Substitutions in a helical minibinder against a molybdenum cofactor sulfurase middle domain-containing protein

The target is a molybdenum cofactor sulfurase middle domain-containing protein, with this sequence: MNAGHFQPVAECGATTQAEAAGYHRQWLIANDSGQWLNRALCPRLAEVSVELRLGYLVLKAPGMLRMDIPLDVIEDDDSVRYSMKVGEQVVDVIDEGELAAAWISNFVQVPCRIMKVHPDTPVAAWPA

The starting minibinder has this sequence: QKKKKKRLRKILRRLEYYQKQQKELKEEIKRYLSSEDKDEKYLRFAIKLYRAYKRVIDKYIRLYRKAKKQ

Predicted complex (target, then binder):
Amino acid sequence: MNAGHFQPVAECGATTQAEAAGYHRQWLIANDSGQWLNRALCPRLAEVSVELRLGYLVLKAPGMLRMDIPLDVIEDDDSVRYSMKVGEQVVDVIDEGELAAAWISNFVQVPCRIMKVHPDTPVAAWPA
Amino acid sequence: QKKKKKRLRKILRRLEYYQKQQKELKEEIKRYLSSEDKDEKYLRFAIKLYRAYKRVIDKYIRLYRKAKKQ
């Protein structure tokens, strides 16, 4: 197992919290073109700290107010589900909504959104 | 009935949580407006975030009403 570091949001800050093991890379950030943003495209993602607390994903970054995303999806909220590509793989994602999008777009200064990868379509191989 | 009750409770907890977060943001904006050296970019972002909280809260209110009807 890699050094015990988990990235709940792919390419964002890692955490050593044991409970984060089940959430490793279950979220990702996508721009308005539907492209996955990694550190090569957006180096500041590394400055986004991500931790789990009391049923929420807690995001922090320099100069930003704290922002929380619920860990669980409410079953009746299907209006946010769609498909996108990660490398050559097509995966289904759940849009975490306008609050998360406003937060991350402001920090990285690029229009983008936070997406949760649907468990039916896990990313098999993250591109380098 | 048991599944419905759990869903309603989850929606209410999220609604209350985001209402609290929005209230705290409102108080921060009020304090910031009283300061002398305002960063206009920060203020525009804080207001945008406040509006995003309102949309999330409105969404959870609608989800609660829908779930209660079922």

All structures and binding outcomes here are a model's predictions, and none has been measured in the lab.

The first mutant has leucine in place of Lys48, in the binder's second helix, and its predicted binding is about the same as that of the starting sequence. The lysine only grazes the target's Ala102, while the leucine rests against it. Two other binder residues also gain contacts, Arg7 with the target's Ile74 and Val56 with its Leu99. The extra contact brings no clear benefit, so the starting design remains the parent sequence, the one each substitution is made in and compared with.

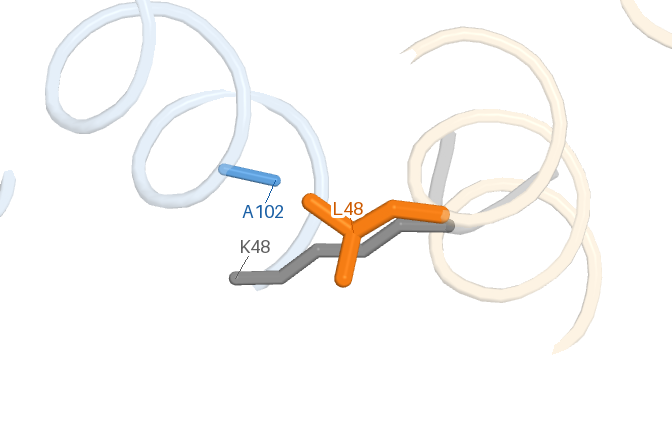
Leucine in place of Lys48 near the target's Ala102, with the old side chain in gray, the new one in orange and target residues in blue. These views use one predicted model apiece and draw its polar contacts as dashes; the text counts only contacts that most of the models share.

With alanine in place of Val56, also in the second helix, the binder is predicted to bind more weakly. Valine lightly touches the target's Leu99, and the shorter alanine makes no lasting contact. Salt bridges appear elsewhere, from the binder's Lys10 and Arg13 to the target's Glu75 and Asp72, but they do not make up the difference. Even a light hydrophobic contact seems useful here, and valine stays.

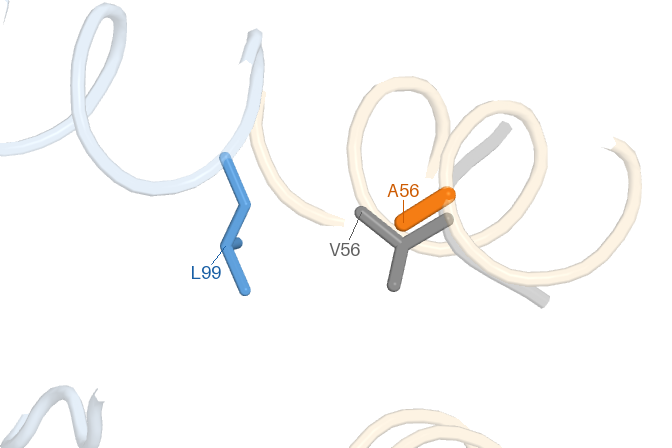
Alanine in place of Val56, with the target's Leu99.

Asparagine in place of Leu49 is predicted to diminish binding sharply. In the parent sequence, this second-helix leucine lies against the target's Leu65 and Leu99. The mutant cannot be placed reliably on the target, so there are no new contacts to read. A likely explanation is that a polar amide between two leucines gives up its hydrogen bonds to water and gets little in return. Leucine is kept.

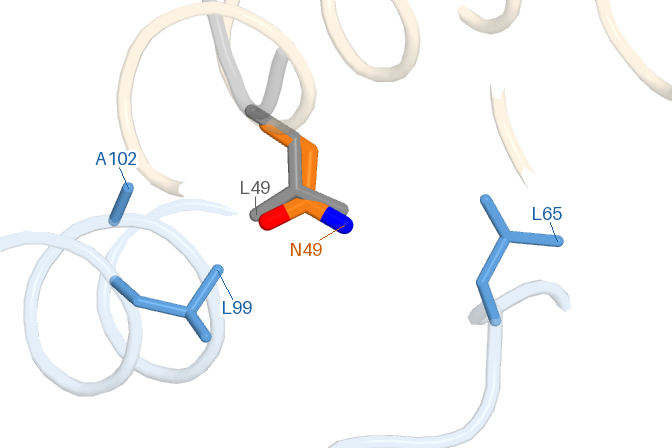
Asparagine in place of Leu49, with the target's Leu65, Leu99 and Ala102.

A mutant with tyrosine in place of Val56 is predicted to bind far more weakly. Valine's light touch on the target's Leu99 gives way to a complex with no dependable arrangement. The large ring probably does not fit against the target helix that carries Leu99. Taken with the alanine result, this suggests a narrow size range at position 56, which keeps its valine.

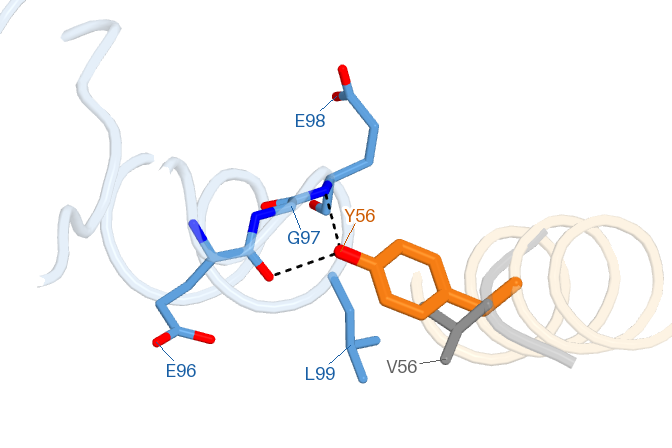
Tyrosine in place of Val56, with the target's Glu96, Gly97, Glu98 and Leu99.

Putting lysine in place of Arg14, in the first helix, is predicted to diminish binding greatly. The arginine lies along the target's Pro70 and Ile74 and hydrogen bonds to the backbone of its Asp72. With lysine, the model finds no convincing way to dock the binder. The positive charge is preserved, so charge alone does not account for the result, though one mutant cannot show whether arginine is needed or lysine is especially unsuitable. The substitution is dropped.

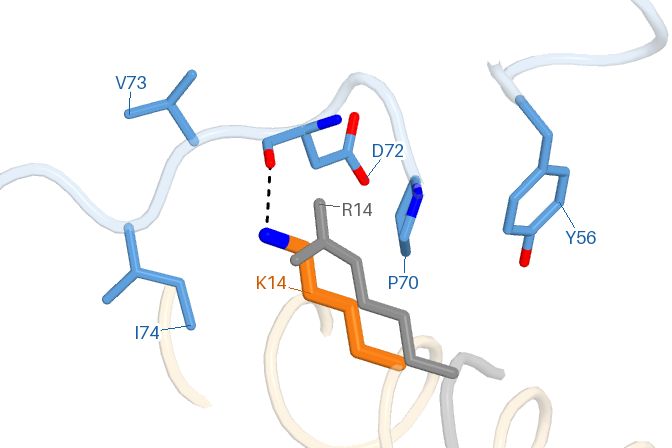
Lysine in place of Arg14, with the target's Tyr56, Pro70, Asp72, Val73 and Ile74.

With leucine in place of Ala52, in the second helix, the binder is predicted to bind far more tightly. Alanine reaches only the target's Leu99, whereas leucine meets both Leu99 and Glu98. The binder's neighboring residues adjust: Phe45 gains the target's Ala102 and Val56 settles against Leu99, while Leu49 loses its contact there. The larger hydrophobic side chain probably fills space that alanine leaves open against the target helix. This mutant becomes the parent sequence.

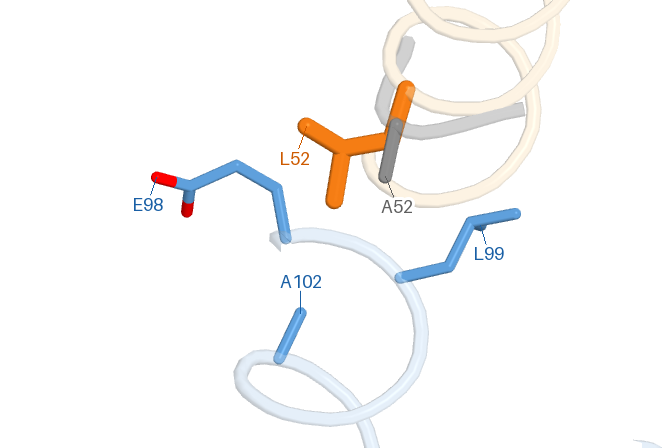
Leucine in place of Ala52, with the target's Glu98, Leu99 and Ala102.

Lysine in place of Arg7, early in the first helix, leaves predicted binding essentially unchanged. The arginine forms a salt bridge with the target's Asp76. Lysine keeps that bridge, leans on Ile74 and hydrogen bonds to the backbone of Glu75, and the binder's Lys10 also reaches Ile74. Either basic residue appears to suit this acidic loop, and the parent sequence retains arginine.

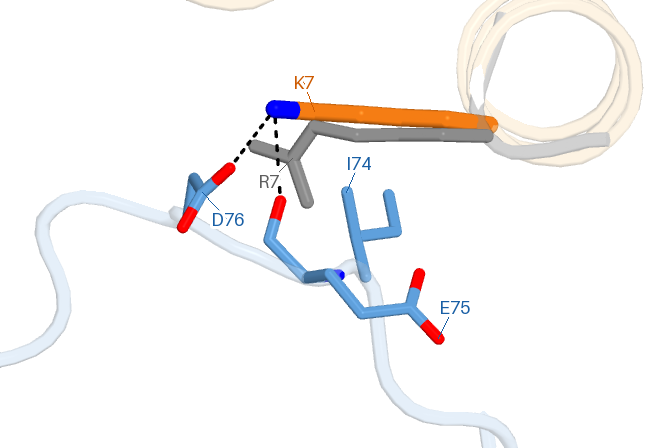
Lysine in place of Arg7, with the target's Ile74, Glu75 and Asp76.

The mutant with tyrosine in place of Leu52 is predicted to bind much more weakly. Leucine sits against the target's Glu98 and Leu99, but tyrosine leaves the binder without a trustworthy docked position. The space that accepts leucine is probably too tight for a rigid ring tipped with a hydroxyl. Leucine stays.

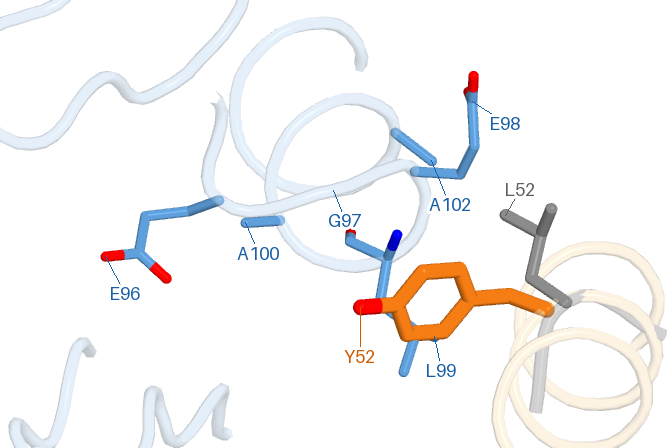
Tyrosine in place of Leu52, laid onto the earlier design's pose, with the target's Glu96, Gly97, Glu98, Leu99, Ala100 and Ala102.

Phenylalanine in place of Tyr17, in the first helix, is predicted to boost binding. The tyrosine rests on the target's Tyr56 and Asp68, both in strands, and hydrogen bonds to Asp68. Phenylalanine lacks the hydroxyl and loses that bond, but it still touches both residues and adds Pro70. The ring's fit seems to matter more than the hydrogen bond, perhaps because water satisfies a hydroxyl and a carboxylate about as well as they satisfy each other. Phe17 joins Leu52 in the parent sequence.

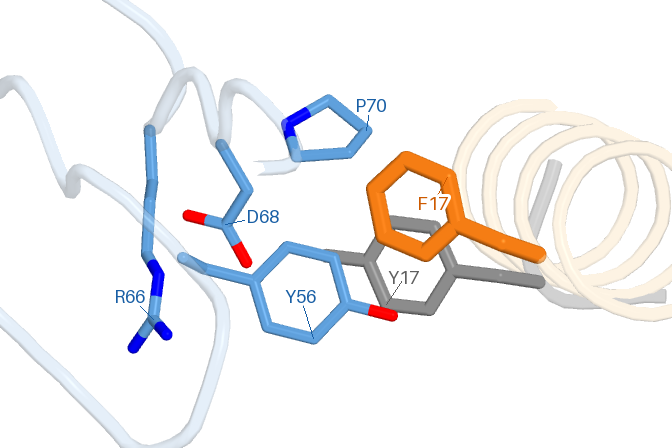
Phenylalanine in place of Tyr17, with the target's Tyr56, Arg66, Asp68 and Pro70.

With valine in place of Phe45, in the second helix, the binder is predicted to bind far more weakly. The phenylalanine spans the target's Met64, Ala102, Trp103 and Asn106, and valine holds on to Asn106 alone. Both side chains are hydrophobic, so the loss most likely comes down to size and shape: valine is too short to cover this largely nonpolar patch. Phenylalanine is retained.

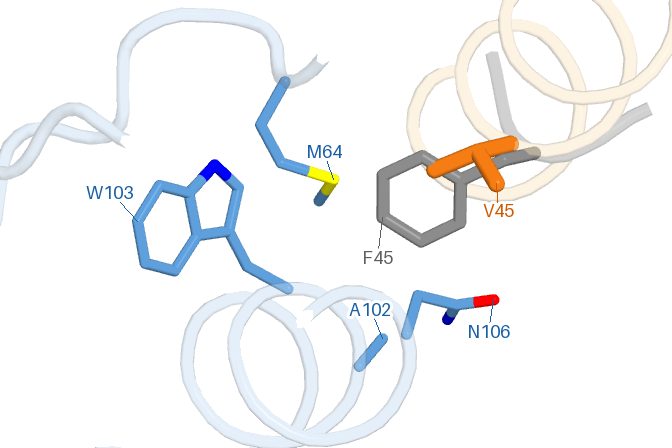
Valine in place of Phe45, with the target's Met64, Ala102, Trp103 and Asn106.

Alanine in place of Glu28, in the first helix, makes no appreciable difference to predicted binding. Both side chains just brush the target's Leu65, which suggests a position at the rim of the interface where neither charge nor length counts for much. The parent sequence is unchanged.

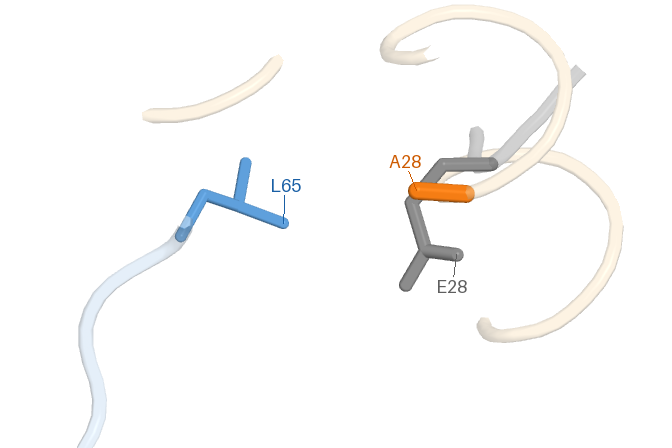
Alanine in place of Glu28, with the target's Leu65.

A mutant with isoleucine in place of Lys59, in the second helix, is predicted to bind about as tightly as the parent sequence. This lysine forms a salt bridge with the target's Asp77 in the starting design, but it has no persistent target contact in the current parent, and neither does isoleucine. The added hydrophobic surface apparently finds no partner, and lysine stays.

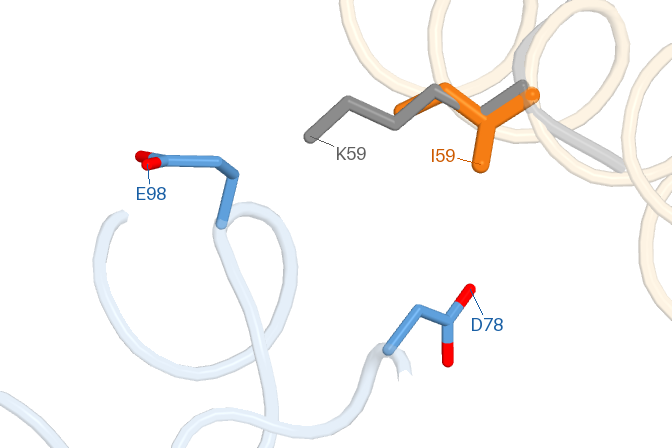
Isoleucine in place of Lys59, with the target's Asp78 and Glu98.

Methionine in place of Leu52 keeps predicted binding roughly level. In the current parent, leucine rests mainly on the target's Glu98. Methionine reaches Glu98, Leu99 and Ala102, and the binder's Val56 picks up Glu98 too, yet the wider contact gives no clear advantage. Position 52 seems to prefer a nonaromatic hydrophobic side chain that is larger than alanine and able to adjust its shape. Leucine is carried forward.

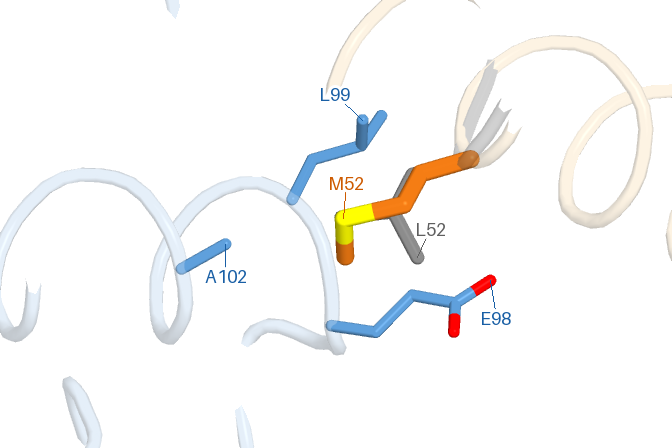
Methionine in place of Leu52, with the target's Glu98, Leu99 and Ala102.

With glycine in place of Arg14, predicted binding is about the same. Arginine's contacts with the target's Pro70, Ile74 and Asp72 backbone all disappear, and glycine makes no stable contact of its own. The binder's Lys10 now touches Asp72 and its Lys59 forms a salt bridge with Asp76, which may compensate. The contacts do not explain why glycine is tolerated when lysine fares so badly, although those two mutants have different parent sequences. Arginine stays, but it cannot be called essential.

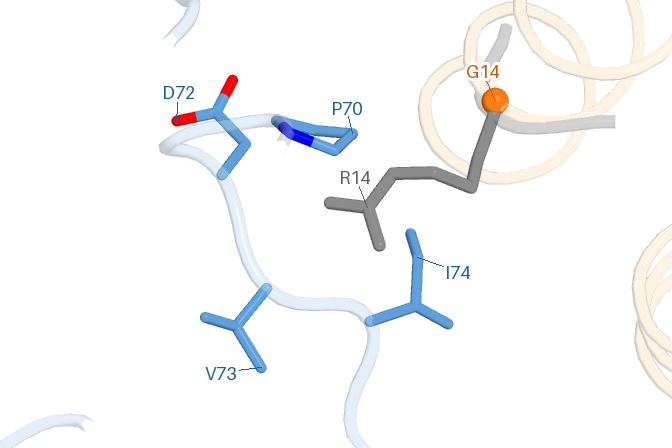
Glycine in place of Arg14, with the target's Pro70, Asp72, Val73 and Ile74.

Leucine in place of Arg7 has little effect on predicted binding. In this parent the arginine hydrogen bonds to the backbone of the target's Glu75, while leucine only skims Ile74, Glu75 and Asp76. Elsewhere, the binder's Tyr60 gains a hydrogen bond to the target's Asp77. Since lysine and leucine are both tolerated, position 7 does not appear to need a positive charge, despite the acidic loop beside it. The substitution is not adopted.

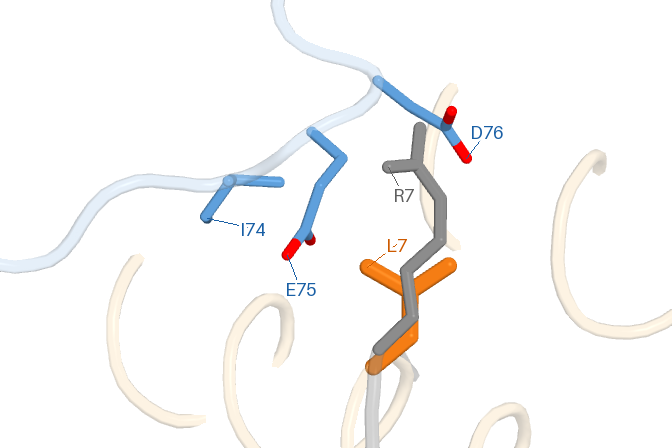
Leucine in place of Arg7, with the target's Ile74, Glu75 and Asp76.

The mutant with alanine in place of Lys41, in the second helix, is predicted to bind much as the parent sequence does. Lysine makes only glancing contact with the target's Gln109, and alanine loses it. That contact evidently contributes little, and the parent sequence keeps its lysine.

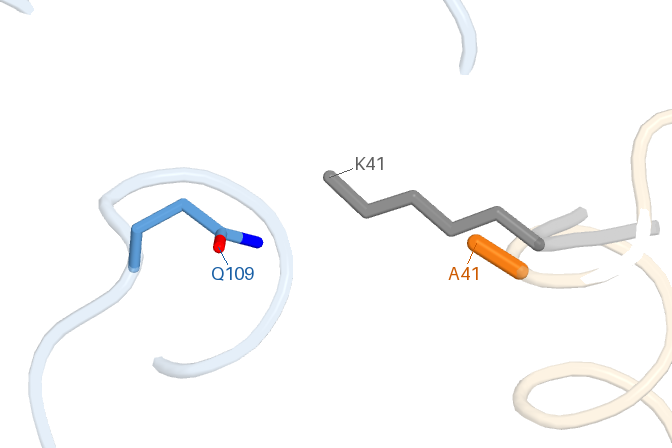
Alanine in place of Lys41, with the target's Gln109.

Methionine in place of Tyr18, in the first helix, is predicted to diminish binding. The tyrosine sits against the target's Leu99, which methionine hardly reaches. A broad, rigid ring probably covers that leucine better than a slender, flexible chain can, so tyrosine is kept.

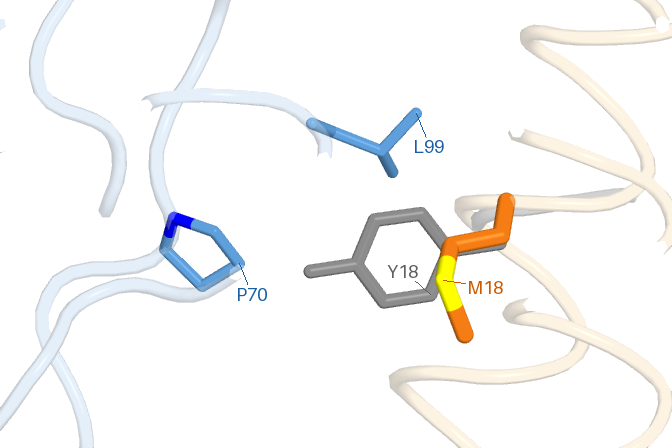
Methionine in place of Tyr18, with the target's Pro70 and Leu99.

The best design overall has leucine in place of Ala52 and phenylalanine in place of Tyr17. It is predicted to bind far more tightly than the starting design, with a confidently modelled interface, and this is its sequence: QKKKKKRLRKILRRLEFYQKQQKELKEEIKRYLSSEDKDEKYLRFAIKLYRLYKRVIDKYIRLYRKAKKQ

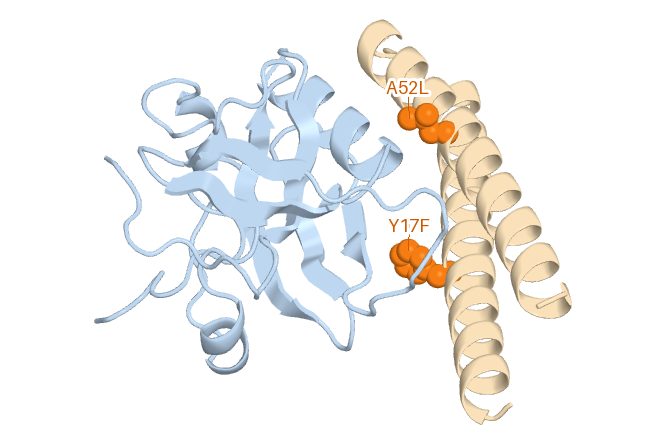
The whole final complex, with the target in pale blue, the binder in pale orange and the side chains that differ from the start as orange spheres.

The predictions favor a binder that covers the target's helix from Glu98 to Asn106 with well-fitted hydrophobic side chains. On the binder, that means a large ring at position 45 for the patch around the target's Met64 and Trp103, leucine or methionine at 52 beside Glu98, and valine at 56 and tyrosine at 18 against Leu99. Leucine is favored over asparagine at 49, even though it makes no firm target contact in the final model. Over the target's Tyr56, Asp68 and Pro70, the binder's position 17 does better with phenylalanine than with tyrosine.

The predictions are largely indifferent to the substitutions tried at the binder's charged positions 7, 28, 41, 48 and 59, and position 14 gives mixed evidence, accepting glycine but not lysine. They argue against shrinking the side chains at 45 and 56, replacing the ring at 18 with methionine, putting a polar residue at 49, or bringing a bulky ring into 52 or 56.